Minibinder replacements against a Pseudorhodoplanes host attachment family protein

A tyrosine on a helix near the C terminus marks the site studied here, on a host attachment family protein from Pseudorhodoplanes sp. A proline lies just before that helix, and the site continues across a strand to a loop carrying a phenylalanine and an aspartate. All structures and binding outcomes were computed, and none was measured.

Target sequence, possibly one domain of the protein: MSSKPVKIEQGEWVVVCDGSKALFLQNAGDAKFPNLQTREVMEQEVPATSEIGTDKPGRSYSSVGAGRSAVEQTDFHTQQEEEFLRSIMAKLDAAAQAGKMKSIIMVAPPRAIGVLRQHYTHALKQAVREEIQKDYVKMPVYEIEKHLAAA

Starting 64-residue binder: MSLEEKFRFYDARFLYYLRWLEENPDEGSPEYDKYMAALNEAYSNAGQYRYKIYRAEAEMEEQQ

Here is the predicted structure of the unmutated complex.
């Protein structure tokens, strides 16, 4: 089955993200010959192991909390990812309200899209014209361009 | 330098960084991230000159 390519208009923004990284790309070409330029990169910082292991190294504390510590770390990372995604949307909202991002294609994995959808403002609903549920943030830009043209 | 020479210059840098990343697939390392950023920058620069060449050719065809 063929799928329709995503046409990226001249000057349009492609925001590619997951829970830890975001690429803010702008098409400096046109819809027929796209040229995505990396304008900004956001990265979530991973907490250093010193935050986890420096308070009480080698004490029975670790044995008491081992199972709960794994669950709590999972919850903490999920919260960090959701905070990161929310910060992306706040940035996009400011840019959309300022008229700096008038048309946006959002590209993110399904779970991230679910979180992002909870934070659409009126301005972003007007600016975002397409959501693509793909995990492309780790790709080089040339591959992202190719995948979007092939989708 | 001509547009073609500028394109070839940045395209050669792009190919160098691409090969390095393929040979050093330690995703998440600081060095990998640095080379990925350099790859994307070289790609963007090469693309600027390729797009200018493409636009000149396309505009001639549209005028026909």
């Amino acid at each position: 089955m063929s799928s329709k390519p995503v046409k990226i208009e001249q000057g349009e923004w492609v925001v590619v993200c997951d829970g830890s990284k975001a690429l803010f790309l702008q098409n400096a070409g046109d819809a027929k010959f796209p040229n995505l330029q990396t304008r900004e990169v956001m990265e979530q910082e991973v907490p250093a192991t010193s935050e986890i292991g420096t308070d009480k190294p080698g004490r029975s504390y670790s044995s008491v909390g081992a199972g709960r510590s794994a669950v709590e770390q999972t919850d903490f990372h999920t919260q960090q990812e959701e905070e990161f995604l929310r910060s992306i949307m706040a940035k996009l909202d400011a840019a959309a309200q300022a008229g700096k991002m008038k048309s946006i294609i959002m590209v993110a994995p399904p779970r991230a899209i679910g979180v992002l959808r909870q934070h659409y403002t009126h301005a972003l609903k007007q600016a975002v014209r397409e959501e693509i549920q793909k995990d492309y943030v780790k790709m080089p830009v040339y591959e992202i361009e190719k995948h979007l043209a092939a989708a | 330098m001509s547009l073609e020479e500028k394109f070839r210059f940045y395209d050669a840098r792009f190919l160098y960084y691409l090969r390095w990343l393929e040979e050093n697939p330690d995703e998440g390392s600081p060095e990998y991230d640095k080379y990925m950023a350099a790859l994307n920058e070289a790609y963007s620069n090469a693309g600027q000159y390729r797009y200018k060449i493409y636009r000149a050719e396309a505009e001639m065809e549209e005028q026909q």

At the start, the binder's first helix laid Phe14 and Leu18 against target Tyr142. Its second helix ran from Met36 and Leu39, on target Pro140, past the strand to Arg50, Tyr51 and Tyr54, on target Phe33. A script chose the replacements, and each trial was compared with the parent sequence, meaning the best design up to that point.

Trial 1. Tyr43→Arg replaced a second-helix residue that lay against target Val141, Tyr142 and Glu145 and hydrogen-bonded to the glutamate. Computed binding went down sharply, and the variant could not be placed reliably. Although arginine could in principle pair with Glu145, its flexible chain was probably a poor substitute for a flat ring.

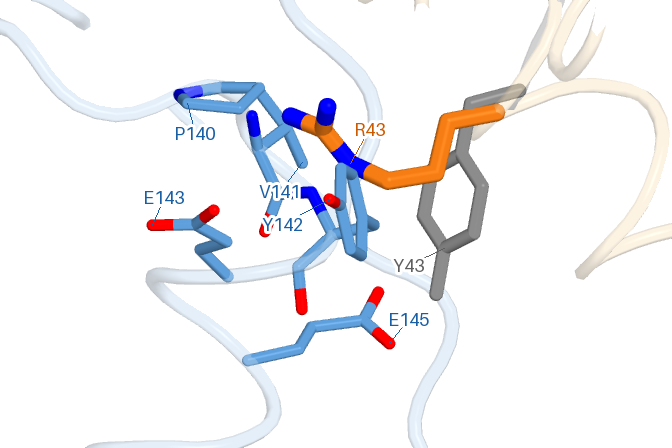
Tyr43→Arg overlaid on the earlier pose near target Val141, Tyr142 and Glu145, with the old side chain gray, the new one orange and target residues blue. These views use one predicted model apiece and draw its polar contacts as dashes; only those that persist from model to model count as bonds in the text.

Trial 2. Ser44→Glu altered a residue facing the target strand, where serine hydrogen-bonded to the Leu36 backbone and, through its own backbone, to Gln37. Computed binding went up. The glutamate gave up the Leu36 bond but lay along Gln37 and Thr38, bonding to the threonine's side chain and backbone, while its own backbone bonded to Asn35 and Gln37. Binder Leu39 also gained contact with target Tyr142. The longer side chain apparently reached donors that serine could not, and Glu44 joined the parent sequence.

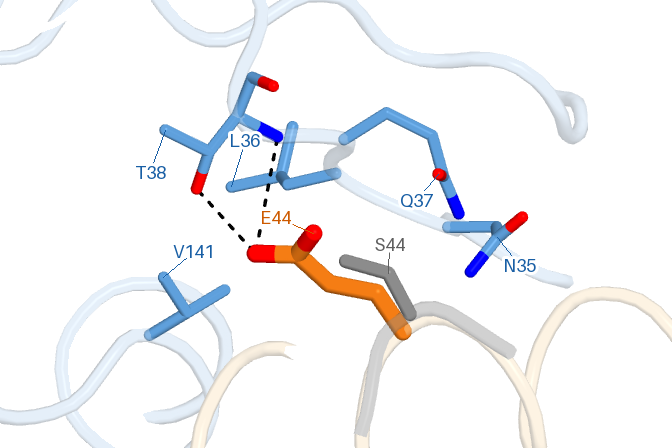
Ser44→Glu beside target Asn35, Leu36, Gln37 and Thr38.

Trial 3. Met36→Asn changed a second-helix residue resting on target Pro140. The result was a large drop in computed binding. Asparagine only grazed the proline, whose ring probably needed a larger, nonpolar partner.

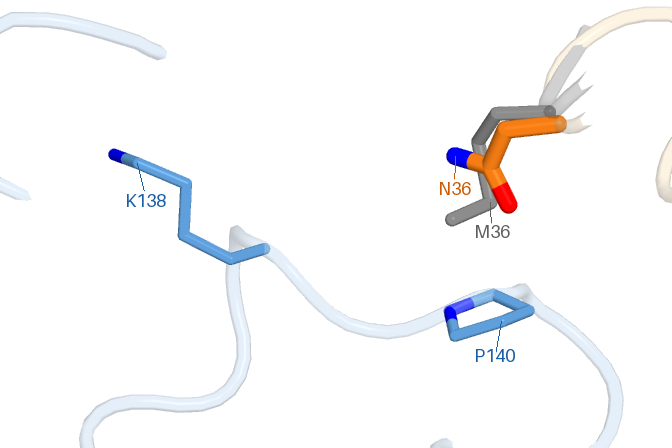
Met36→Asn near target Lys138 and Pro140.

Trial 4. Tyr54→Arg exchanged a ring late in the second helix that sat against target Phe33. Computed binding rose, and the replacement was kept. Arginine still lay on Phe33, while neighboring binder Arg55 now touched that ring too and formed a salt bridge with target Asp30. Binder Glu44 gained contact with target Val141 and lost its bond to Asn35. Arginine can stack on aromatic rings, but the benefit may have come indirectly, through Arg55.

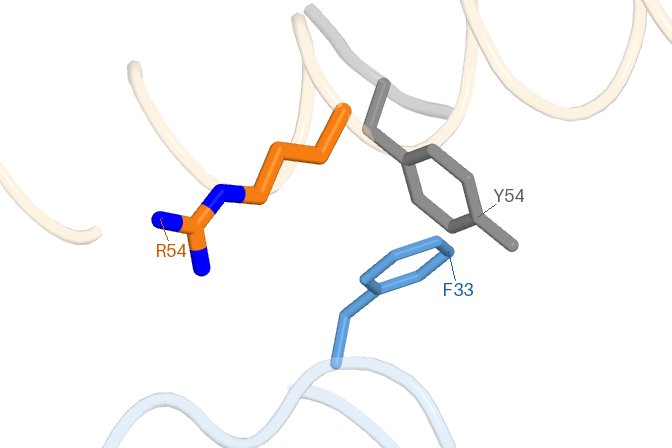
Tyr54→Arg at target Phe33, with the old binder overlaid on the new pose.

Trial 5. Leu39→Arg + Tyr43→Leu + Arg55→Phe spanned the second helix. Leu39 had touched target Pro140 and Tyr142, Tyr43 had covered Val141, Tyr142 and Glu145, and Arg55 had engaged Asp30 and Phe33. Computed binding fell steeply, leaving no dependable model of the complex. A charge in a nonpolar patch, a missing ring and a lost salt bridge were all plausible causes that this trial could not separate.

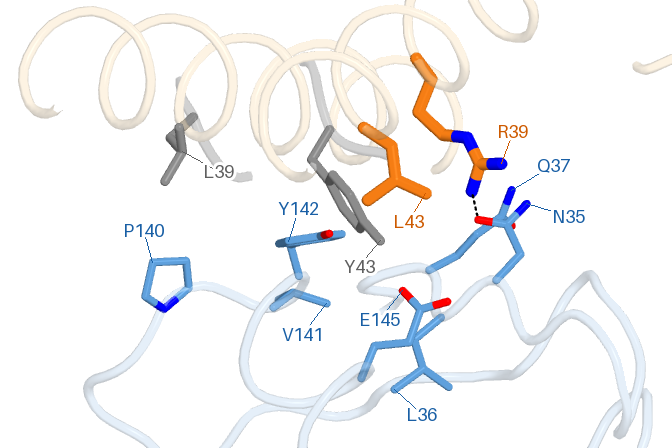
Tyr43→Leu and Leu39→Arg near target Pro140, Val141, Tyr142 and Glu145.

Trial 6. Leu18→Val shortened a first-helix side chain in contact with target Tyr142. Computed binding went down. Valine still touched the tyrosine, but binder Leu39 lost target Pro140 and binder Glu44 lost target Val141. The shorter, β-branched residue may have shifted how the helices sat on the site.

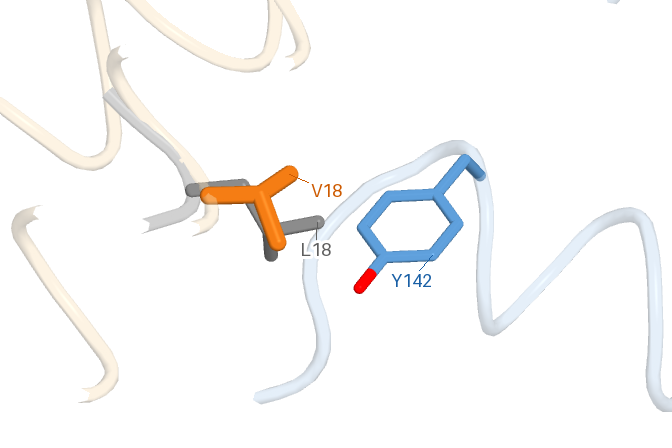
Leu18→Val against target Tyr142.

Trial 7. Tyr43→Pro + Glu44→Asp + Gln48→Met altered the middle of the second helix. Tyr43 had met the target helix, Glu44 had bonded to target Gln37 and Thr38, and Gln48 had only brushed Asn35 and Gln37. Computed binding went far down, and the binder's placement became uncertain. Proline tends to break helices and aspartate has less reach than glutamate, though neither could be singled out.

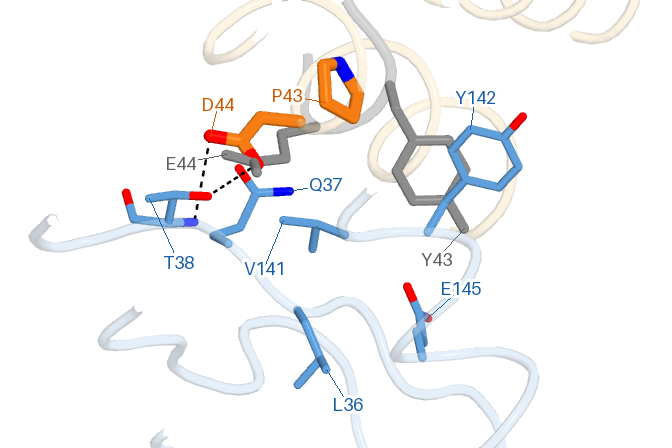
Glu44→Asp and Tyr43→Pro near target Gln37, Thr38, Val141, Tyr142 and Glu145.

Trial 8. Tyr43→Ser put a small hydroxyl side chain where the ring had met target Val141, Tyr142 and Glu145. A steep fall in computed binding followed, with no trustworthy pose. Together with the arginine result, this suggested that neither a hydroxyl nor length alone could replace tyrosine's broad surface and well-placed hydrogen bond.

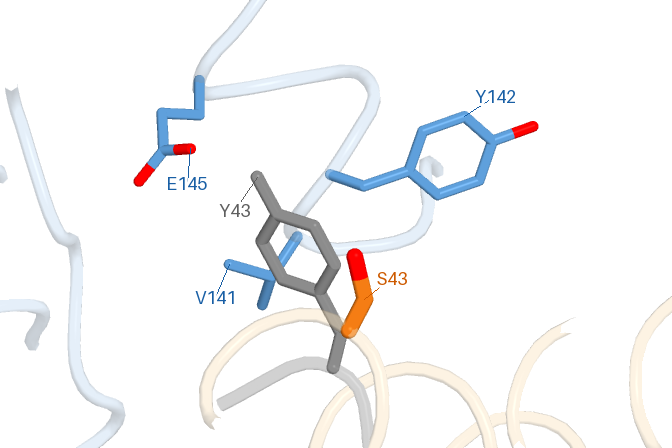
Tyr43→Ser overlaid on the earlier pose beside target Val141, Tyr142 and Glu145.

Trial 9. Met36→Phe + Gln48→Thr + Met60→Arg were all on the second helix. Met36 had rested on target Pro140, Gln48 had skimmed Asn35 and Gln37, and Met60 had no consistent target contact. Computed binding went up, and all three entered the parent sequence. Phe36 lay on the proline, Thr48 remained marginal and Arg60 made no lasting contact. Aromatic rings often stack well on proline, but the largely unchanged contacts did not show which replacement helped.

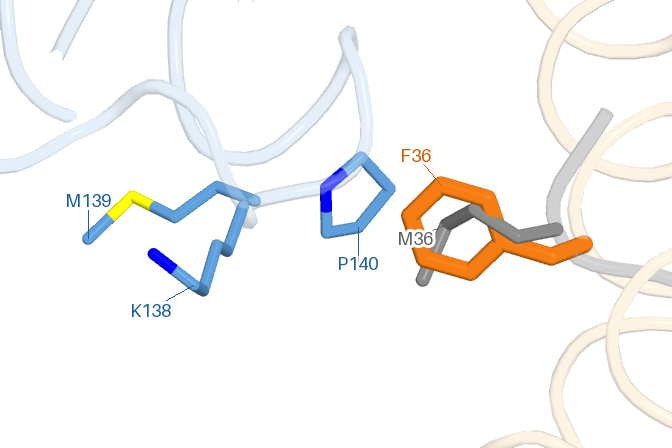
Met36→Phe near target Lys138, Met139 and Pro140.

Trial 10. Glu44→Phe replaced the residue that hydrogen-bonded to target Gln37 and Thr38 and touched Val141. Computed binding declined. The ring settled against target Ala28, Asn35, Leu36 and Gln37 without hydrogen bonds, and binder Tyr51 lost a contact it had by then made with Asn35. The new packing probably repaid only part of the lost polar interactions.

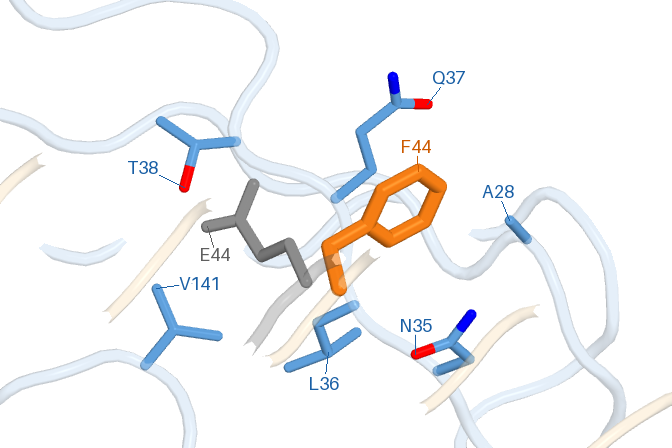
Glu44→Phe among target Ala28, Asn35, Leu36, Gln37 and Thr38.

Trial 11. Asn40→Leu changed a second-helix residue that touched target Val141 and hydrogen-bonded to its backbone. Computed binding dropped sharply. Leucine touched Pro140 and Tyr142 instead, while binder Leu18, Leu39 and Tyr43 lost contact with target Tyr142, Pro140 and Glu145, respectively. Backbone NH groups at the start of a helix lack partners within it, so the asparagine may have capped the target helix and held the surrounding contacts in register.

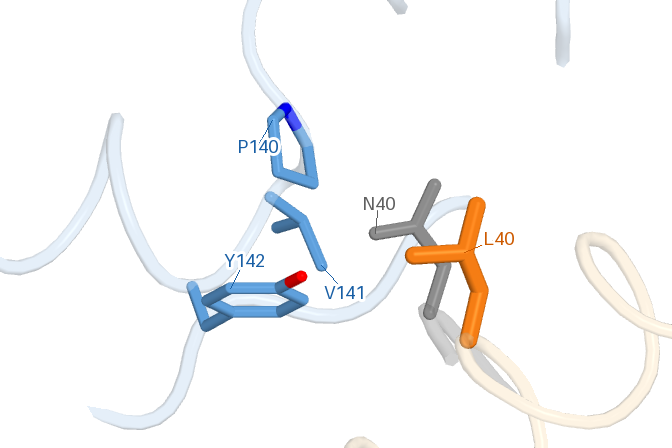
Asn40→Leu beside target Pro140, Val141 and Tyr142.

Trial 12. Gly47→Asn added a side chain midway along the second helix, where glycine had scarcely reached target Asn35. Computed binding stayed about level, so the parent sequence was retained. The asparagine hydrogen-bonded to target Asn35, Glu145 and the Pro34 backbone. Binder Thr48 gained bonds to target Asn35 and Gln37, while binder Tyr51 lost Asn35. The new bonds may only have offset the cost of taking these polar groups out of water.

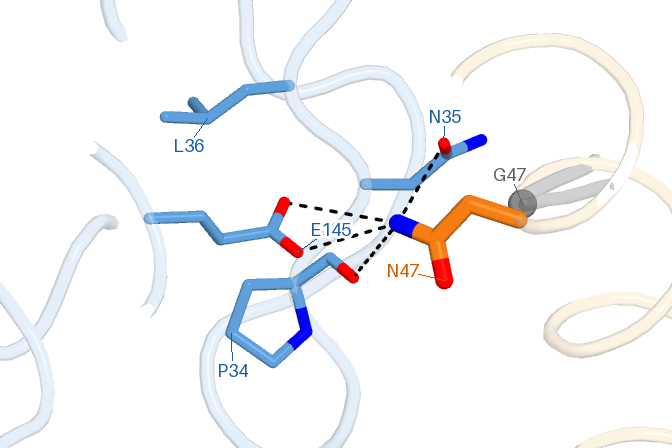
Gly47→Asn near target Pro34, Asn35 and Glu145.

Trial 13. Leu18→Val + Glu44→Gln + Arg55→Phe involved the residues contacting target Tyr142, the Gln37–Thr38 stretch, and Asp30 with Phe33, respectively. Computed binding went down by a wide margin. Val18 still met Tyr142, and Gln44 bonded to the Leu36 backbone, Gln37 and Thr38 but missed the Thr38 backbone and Val141. Phe55 had no steady partner. Binder Asn40 gained target Pro140, and binder Tyr51 lost target Asn35. Val18 had already been unfavorable alone, and losing the charges at 44 and 55 may have added to that.

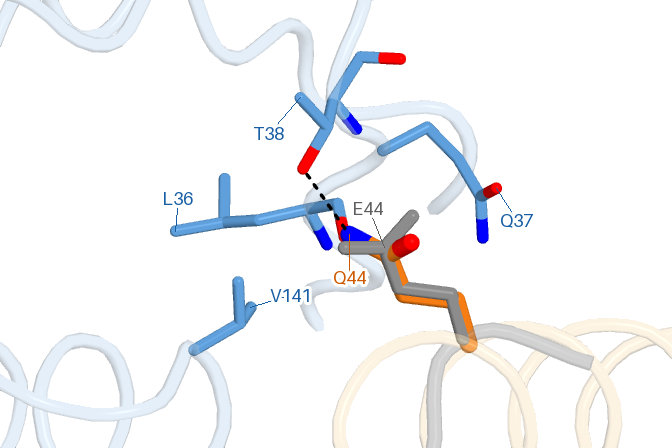
Glu44→Gln beside target Leu36, Gln37, Thr38 and Val141.

Trial 14. Glu44→Lys reversed the charge of the residue lying on target Gln37, Thr38 and Val141. Computed binding fell a long way. Lysine kept its contacts with Gln37 but lost Thr38 and Val141. Its ammonium group cannot accept hydrogen bonds, which likely explained the loss of the threonine.

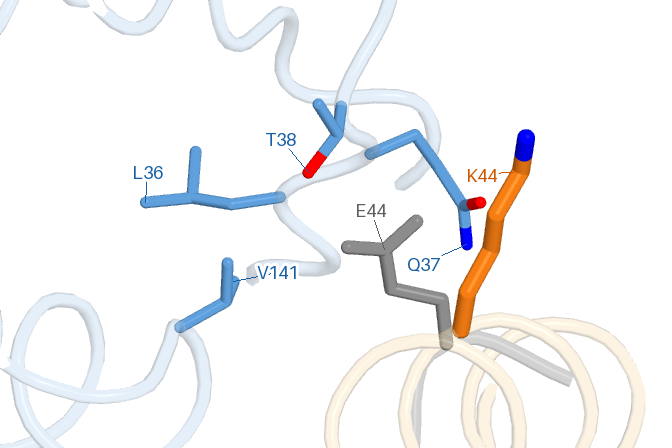
Glu44→Lys near target Gln37, Thr38 and Val141.

Trial 15. Glu44→Val + Tyr51→Ser + Arg55→Met involved the strand and the loop. Glu44 had bonded to target Gln37 and Thr38, Tyr51 had covered Gly29, Asp30, Phe33 and Asn35 while hydrogen-bonding to Asp30, and Arg55 had paired with Asp30 and touched Phe33. The loss of computed binding was large, and no credible pose emerged. Removing polar partners for Thr38 and Asp30 together probably left this side poorly anchored, although the individual shares were unknown.

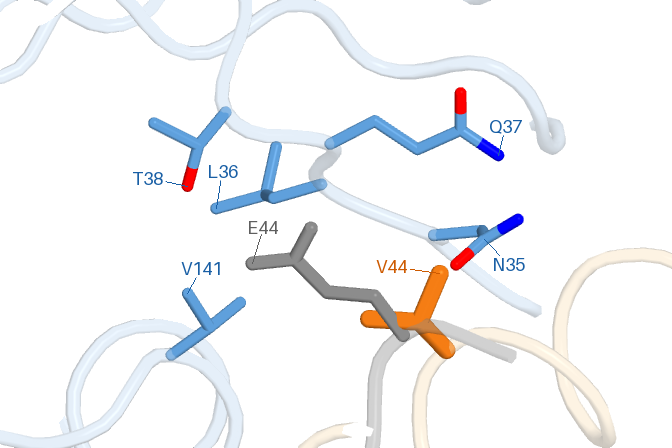
Glu44→Val near target Asn35, Leu36, Gln37 and Thr38.

Trial 16. Leu18→Trp + Leu39→Ile + Arg55→Phe altered both leucines on target Tyr142, of which Leu39 also touched Pro140, and the arginine on Asp30 and Phe33. Computed binding went down steeply. Trp18 still met Tyr142, but Ile39 merely grazed Pro140 and Phe55 found no consistent contact. Binder Phe36 gained target Lys138, while binder Tyr51 let go of target Asp30 and Asn35. Both ends of the interface seemed to loosen, with no single replacement clearly responsible.

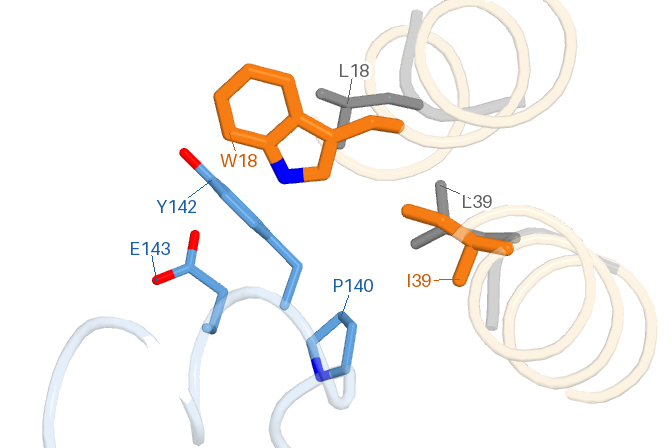
Leu39→Ile and Leu18→Trp near target Pro140 and Tyr142.

Trial 17. Glu44→Asn placed a shorter, neutral side chain where glutamate had engaged target Gln37, Thr38 and Val141. Computed binding dropped heavily. Asparagine kept Gln37 and the bond to the Thr38 backbone, but lost the threonine's side chain and Val141. Glutamate's reach and charge may both have mattered. The contacts did not explain why asparagine fared worse than phenylalanine.

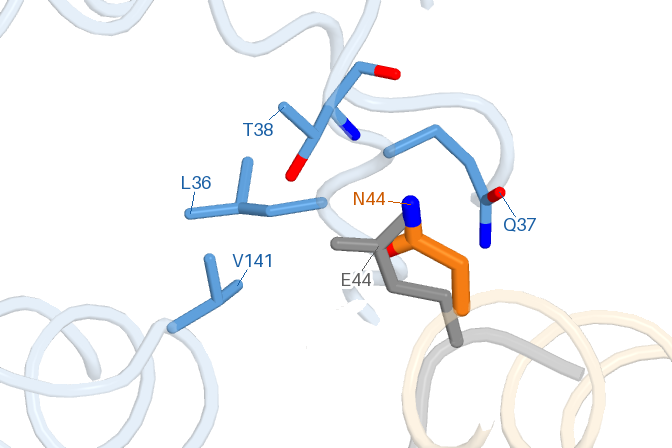
Glu44→Asn beside target Gln37, Thr38 and Val141.

The best design came from trial 9 and carried Met36→Phe + Ser44→Glu + Gln48→Thr + Tyr54→Arg + Met60→Arg. Its computed binding was far above that of the starting binder, and its interface was predicted with confidence.

Final binder: MSLEEKFRFYDARFLYYLRWLEENPDEGSPEYDKYFAALNEAYENAGTYRYKIRRAEAEREEQQ

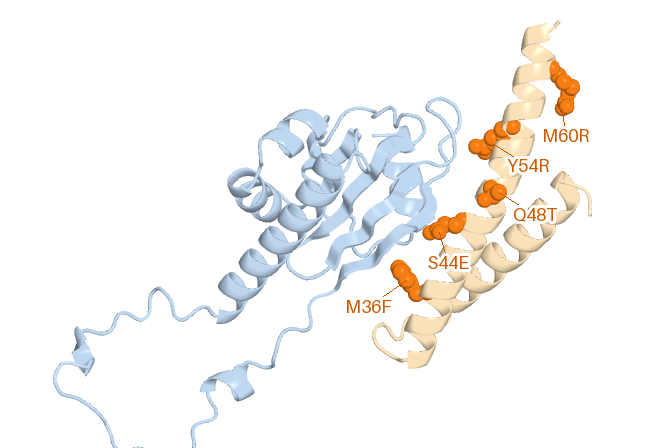
The final complex, with the target pale blue, the binder pale orange and side chains that differ from the start as orange spheres.

Around target Pro140 and Tyr142, the predictions favored nonpolar cover from binder Phe14, Leu18, Leu39 and a methionine or phenylalanine at 36, although Phe14 was never varied and Leu39 never alone. Within that patch they favored Asn40, bonded to the target Val141 backbone, and Tyr43, lying on the target helix and bonded to Glu145. At the strand they favored binder Glu44, a long acceptor that reached both the side chain and backbone of target Thr38. At the loop, the favored design placed Tyr51, Arg54, Arg55 and Ala58 around target Phe33, with Tyr51 and Arg55 also engaging Asp30. Of these, only position 54 was tested alone.

The predictions argued against shortening binder Leu18, putting a small polar residue at 36, making 40 nonpolar, giving up the ring at 43, or exchanging Glu44 for a positive, shorter or aromatic residue. Extra hydrogen bonds from position 47 brought no clear predicted gain.